# Reading the interface between a minibinder and a VRR-NUC protein

Our target was a VRR-NUC domain-containing protein. The site on it combined a strand surface, a neighboring helix and loops, with exposed hydrophobic side chains and backbone groups available for hydrogen bonding.

Target sequence: MPSPKTAFIPKISEVQFQQQVIDLARIYGYHLTYHPFDSRRSRAGWPDLVLANSARSRVLIRELKTDVGKVSPDQLEWLGVLQLSGINAGVWRPMDLRNGHIIKDLRGDE

We started from this 90-residue minibinder: MEEEKKEEDKKLKEIIKVLARQNKENIKKNPEKKKLYNKLYFFIIAFLLLQSGSPEFTKESLEEIKKSPEFKELSEEEKEAIIEMAKEPA

Predicted starting complex, target first:
């Protein structure tokens, strides 16, 4: 164990993670971002975030979770429908930022 | 508050335009999926309009959608479901 007797590593909230993702996405050209202001308008399981890069005609739709948050069956169903439609949809967690997966998704294959 | 909502609606309209271009590109790559992609595209638009919480923007957007040839090719049941979904409260 590290030198502290009990190490407490603060977990980032989904709200904090969402802001980090939005800021990063803007750097990669995704200036059009949309998220619901009021969760009462969202259907159960609809993803949190829509990111669009107009110059590249590219839309990403993402469910944001903490590293330990569970993806509900409703969320999996919506992600599946979006993927079936040809949209780049998936789940992002803070670990995906740390390991470069989010950046890879934002860059795409251009 | 009204100005902020109009700016959000304008942004969502631009996002919908990007989705339309992406949908066209996806159809070009997989023409056999054209009917499926168009159907799902309009359901996705309907969900986005529902999330906007903007009845005026939703009405205007649905009027544009109804003029689209791709929407007209859908069954009457699909058209009705898409329109109702865009207006249904969560």
């Amino acid at each position: 164990m590290p030198s502290p007797k009990t190490a407490f590593i603060p977990k980032i909230s989904e709200v904090q993670f969402q802001q980090q993702v939005i800021d990063l996405a803007r750097i990669y050209g995704y200036h059009l971002t949309y998220h619901p202001f009021d969760s009462r308008r969202s259907r159960a399981g609809w993803p949190d975030l829509v990111l669009a890069n107009s110059a590249r005609s590219r839309v990403l739709i993402r469910e944001l979770k903490t590293d330990v948050g569970k993806v509900s069956p409703d969320q999996l169903e919506w992600l599946g429908v979006l993927q079936l439609s040809g949209i780049n949809a998936g789940v992002w967690r803070p670990m995906d930022l740390r390991n470069g997966h989010i950046i890879k998704d934002l860059r795409g294959d251009e | 508050m009204e100005e902020e909502k109009k700016e959000e609606d304008k942004k969502l309209k631009e996002i919908i335009k990007v989705l339309a271009r992406q949908n066209k590109e996806n159809i070009k790559k997989n023409p056999e999926k054209k009917k499926l992609y168009n159907k799902l595209y309009f359901f996705i638009i309907a969900f986005l309009l529902l999330q906007s919480g903007s009845p005026e923007f939703t009405k205007e957007s649905l009027e544009e959608i109804k003029k689209s040839p791709e929407f007209k090719e859908l069954s009457e049941e699909e058209k009705e479901a898409i329109i109702e979904m865009a207006k249904e409260p969560a």

Binder helix 1 ran across target L32, A52 and V59, while helix 2 lay against target W46, W78 and the stretch from L82 to I87. Every structure and binding effect here came from computation, not from measurement at the bench. Each variant was compared with the baseline, the best design up to that point, and mutations always refer to the binder.

## Helix 1 and the target's strands

With R21Y/Q22M, predicted affinity fell. R21 had hydrogen-bonded to target S54 and S57, and Q22 to the backbone of target V59. Tyrosine and methionine still touched this region but made none of those bonds, and binder N26 also lost its bond to target G86. Trading polar anchors for packing may have been costly, though neither mutation was tested alone.

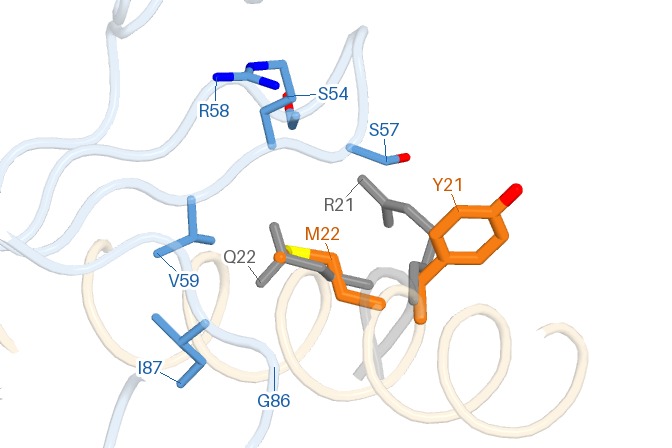
R21Y/Q22M near target S54, S57, R58 and V59, with old side chains in gray, new ones in orange and target residues in blue. Throughout, dashed lines are the polar contacts of just the one model drawn; the description keeps to bonds found in a majority of the models.

E25D was predicted to be neutral. Glutamate had only grazed target S57, and the shorter aspartate did the same, so there was probably little to lose. We kept the starting design.

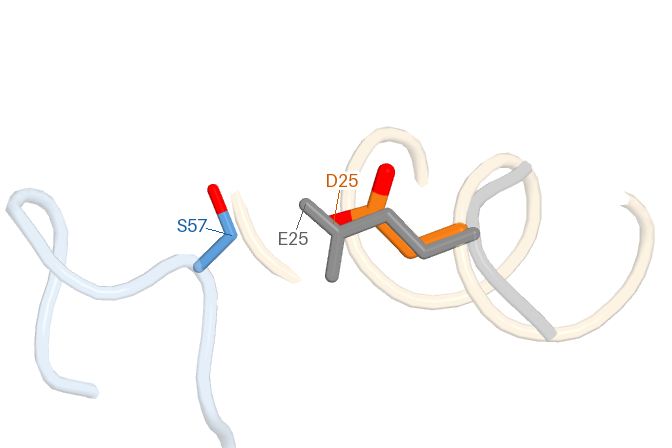
E25D beside target S57.

K11Q likewise left predicted affinity about where it was, and was not kept. Glutamine gave up lysine's packing against target L32 and T33 but retained the hydrogen bond to the T33 backbone. The positive charge seemed dispensable.

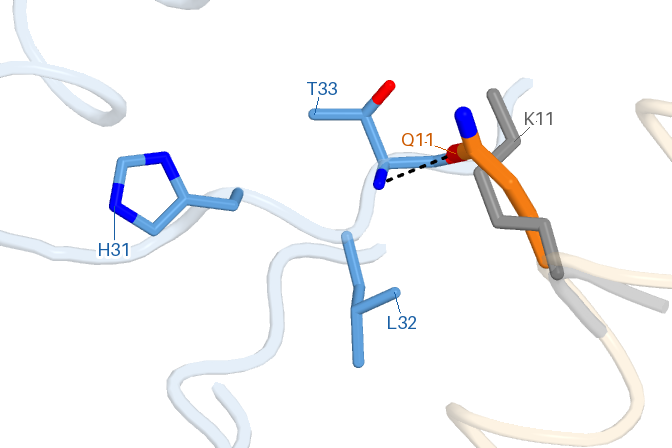
K11Q beside target H31, L32 and T33.

E25R was favored by the calculation and became the baseline. Where glutamate had hardly met the target, arginine rested against S57 and hydrogen-bonded to the backbone of R56 and S57. A long side chain that donates hydrogen bonds plausibly suited those carbonyls, which neither acid could normally satisfy.

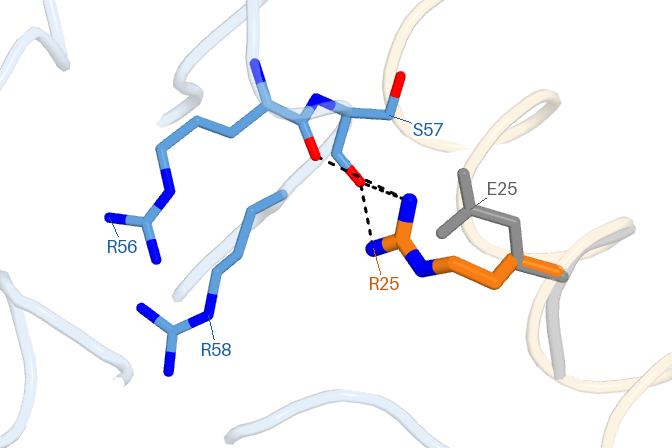
E25R beside target R56, S57 and R58.

## The two ends of the contact surface

Q51P, in helix 2, was computed to be strongly unfavorable. In the baseline, Q51 hydrogen-bonded to target S42 and W46, bonded through its backbone to Y34, and lay against P36 and W46. Proline only brushed target R41, and the binder shifted its pose. Proline cannot donate hydrogen bonds and tends to disrupt helices, and either property could have mattered.

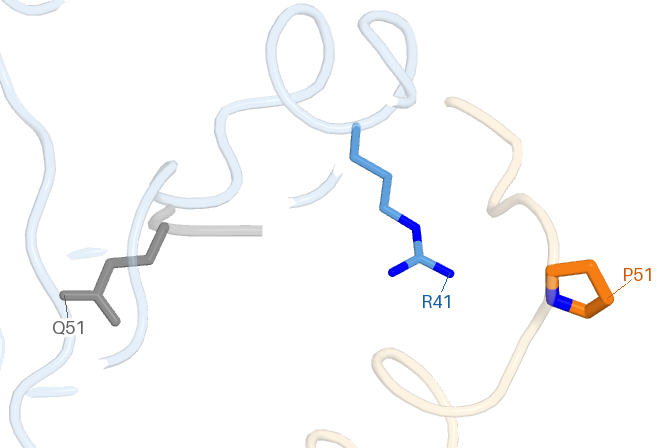
Q51P near target R41, with the old binder laid onto the new pose.

Back on helix 1, predicted affinity rose with K11I/R21A, and both mutations were carried forward. The change removed K11's hydrogen bond to target T33 and R21's bonds to target S54 and S57, leaving only glancing contacts. Binder I15 gained packing against target V50, but the contacts did not clearly explain the improvement. R21's bonds were evidently not essential, at least with R25 present.

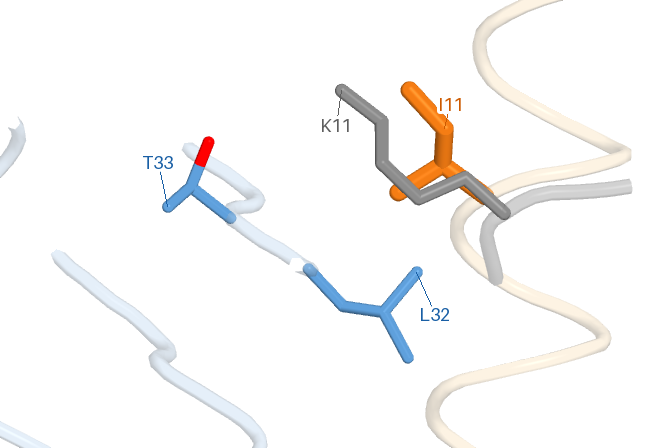
K11I beside target L32 and T33.

The calculation disfavored Y37L/K87R. On helix 2, Y37 had covered target S85 and G86, whereas leucine reached only S85. Position 87 made no lasting target contact as either lysine or arginine. Losing the broad ring was the likelier cause, although the pair did not prove it.

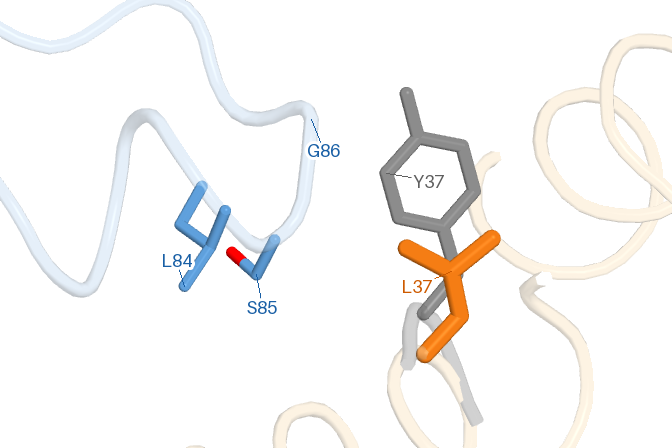
Y37L beside target L84, S85 and G86.

M1S/P89N was predicted to be beneficial and gave us a new baseline. Position 1 stayed off the interface, but N89, in helix 5, settled against target W78, where proline had made no stable contact. Binder F43 gained target V81, and binder S52 gained packing and a hydrogen bond with target Y34, while helix 1 lost some contacts. Removing proline may have let the binder seat differently, but the credit belonged to the pair.

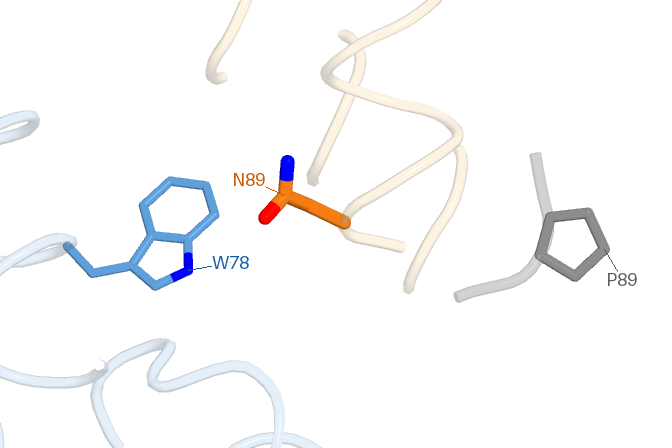
P89N beside target W78, with the old binder laid onto the new pose.

## Helix 2 and the patch around target L82

Predicted affinity fell sharply with I44M. Isoleucine had rested on target L82, and the longer methionine also reached W46 and I61. Meanwhile, binder L19 lost target I87, and binder F43 lost target W78 and V81. The extra reach appeared to come at the neighbors' expense.

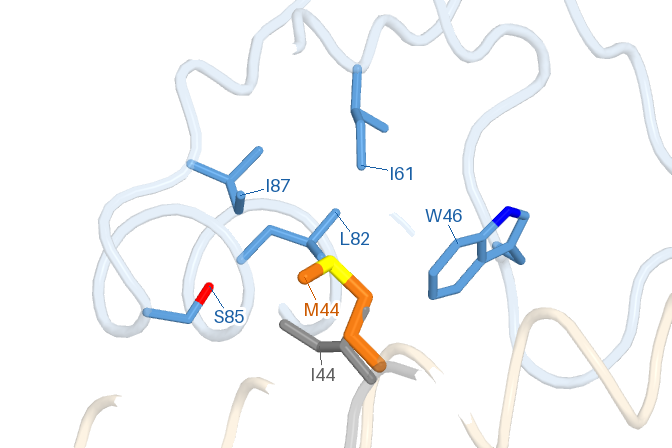
I44M among target W46, I61, L82, S85 and I87.

Y37L/I44L was strongly disfavored by the calculation. Position 37 kept its contact with target S85, but L44 met target W46 and I87 instead of L82. L19 and F43 lost the same contacts as with methionine. Because leucine and isoleucine are the same size, this suggested that shape mattered, although Y37L may have contributed.

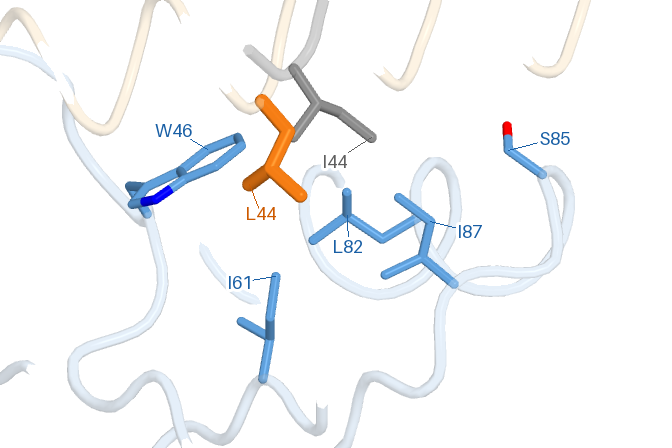
I44L among target W46, I61, L82, S85 and I87.

Y37L/I44W was predicted to be highly deleterious. Tryptophan spread from target L82 to W46, W78, V81 and I87 and hydrogen-bonded to S85, which L37 now scarcely touched. Yet binder L19 lost target I87, as it had with every replacement of I44. The compact, beta-branched isoleucine seemed to fit without displacing its neighbors.

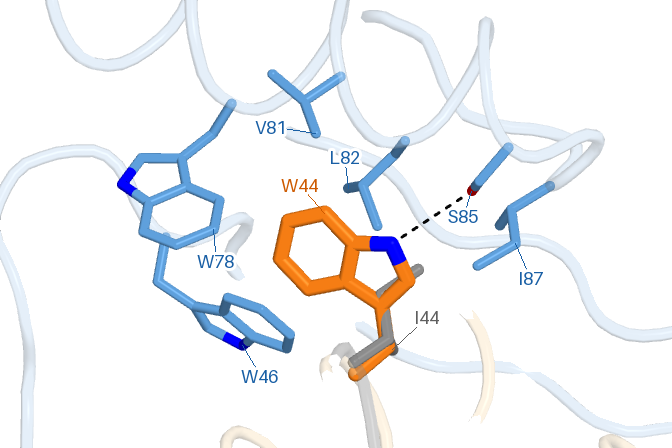
I44W among target W46, W78, V81, L82, S85 and I87.

## The rim around target S85 and G86

N26D, on helix 1, was computed to be very unfavorable. Asparagine had hydrogen-bonded to the backbone of target G86, whereas aspartate made only slight contact with S85 and G86. The two are nearly identical in shape, so the likely cause was replacing an amide donor with a negative charge near a backbone carbonyl.

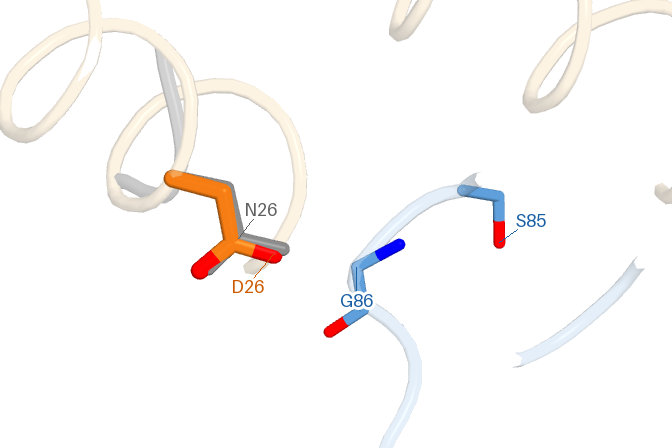
N26D beside target S85 and G86.

L40M lowered predicted affinity. Leucine had packed against target L84 and S85, but methionine kept only S85, and nearby binder F43 lost target W78 and V81. Branched leucine probably matched this surface better than a flexible, unbranched chain.

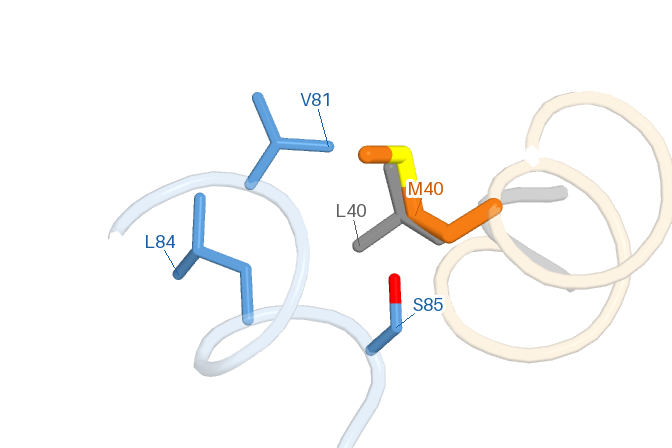
L40M beside target V81, L84 and S85.

## The flanks near target L32, Y34 and W46

I11F brought a large fall in predicted affinity. Isoleucine had just skimmed target T33, while phenylalanine packed onto target L32. Farther along helix 1, Q22 lost its packing against target R58 and V59, and R25 lost its bond to target R56. The bulky ring may have nudged the helix away from those contacts.

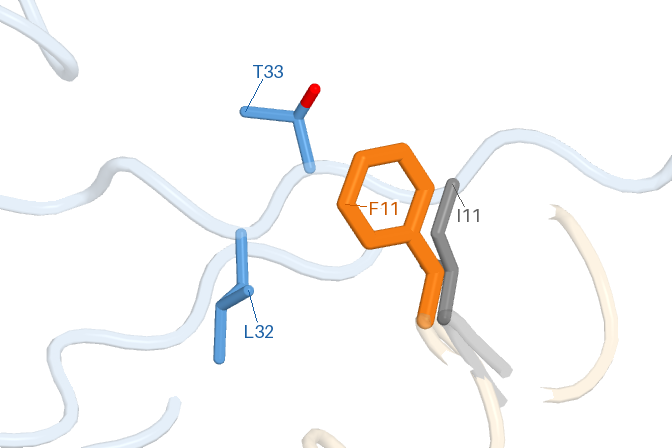
I11F beside target L32 and T33.

L36I/L48F was predicted to be deleterious. Isoleucine lost the contact that L36 had made with target L84. Phenylalanine kept L48's contact with target W46 and added W78, but binder N89 lost W78 and binder F43 lost target V81. Crowding around the tryptophan was one possible cause, and the gap at L84 another.

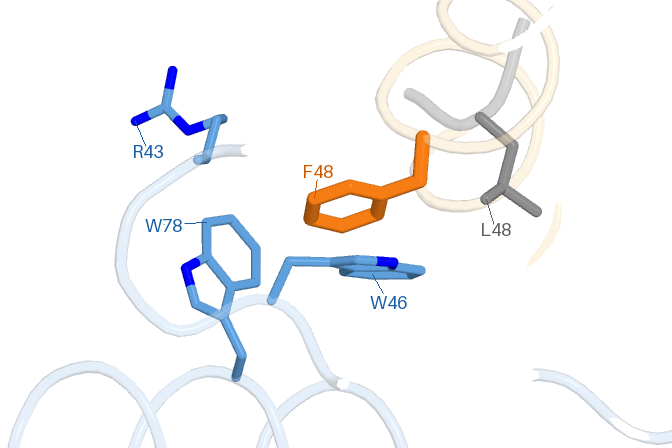
L48F beside target R43, W46 and W78.

The calculation heavily disfavored L36T/S52K. Threonine hardly reached target L84, and lysine lay against target Y34 without serine's hydrogen bond. F43 again lost V81, and N89 lost W78. A long cation might also have sat poorly near target R41, though the two mutations could not be separated.

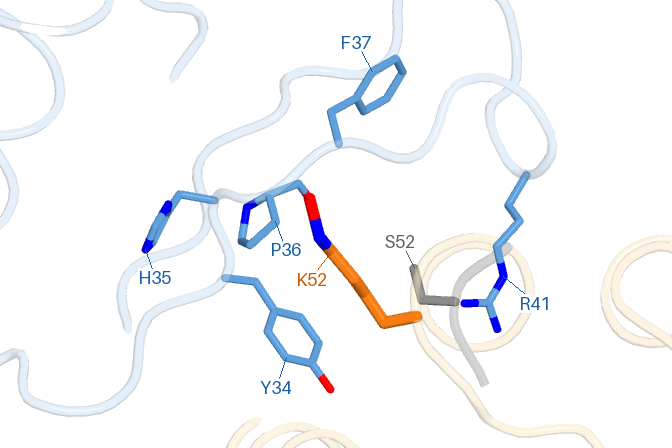
S52K near target Y34, H35, P36, F37 and R41.

## The interface as a whole

The best design carried M1S/K11I/R21A/E25R/P89N. It had a confidently modelled interface, and its predicted affinity was far above that of the start.

Its sequence was: SEEEKKEEDKILKEIIKVLAAQNKRNIKKNPEKKKLYNKLYFFIIAFLLLQSGSPEFTKESLEEIKKSPEFKELSEEEKEAIIEMAKENA

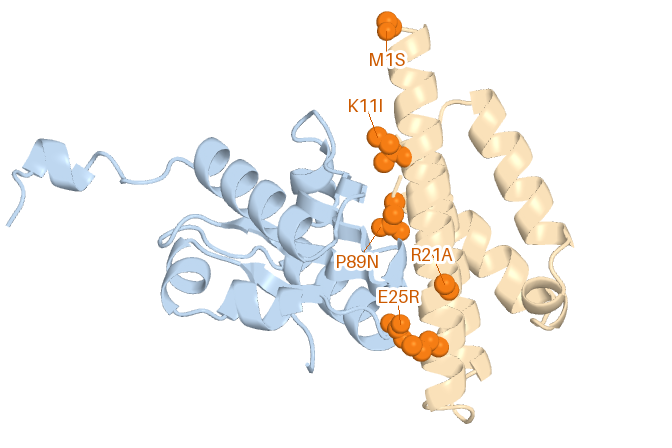
The whole final complex, with the target in pale blue, the binder in pale orange and side chains that differ from the start as orange spheres.

What did this target want from a binder? On helix 1, the predictions favored side chains that could donate hydrogen bonds to the target backbone: R25 to R56 and S57, N26 to G86 and, less certainly, Q22 to V59. Binder I15, V18 and L19 supplied hydrophobic packing over the strands, though they were never varied. Isoleucine at 11 and alanine at 21 were favored together.

On helix 2, the predictions favored a close hydrophobic fit, with I44 on target L82 and L40 on L84 and S85. Paired mutations also pointed to keeping L36, Y37, L48 and a small polar S52. The unvaried F43 and F47 covered target W78, joined by N89, whose benefit was seen only alongside M1S.

The changes to avoid, by these calculations, were an acid at 26, proline at 51, a bulky ring at 11, and longer or differently branched side chains at 40 and 44. A residue that touched more of the target was often disfavored when its neighbors lost their own contacts.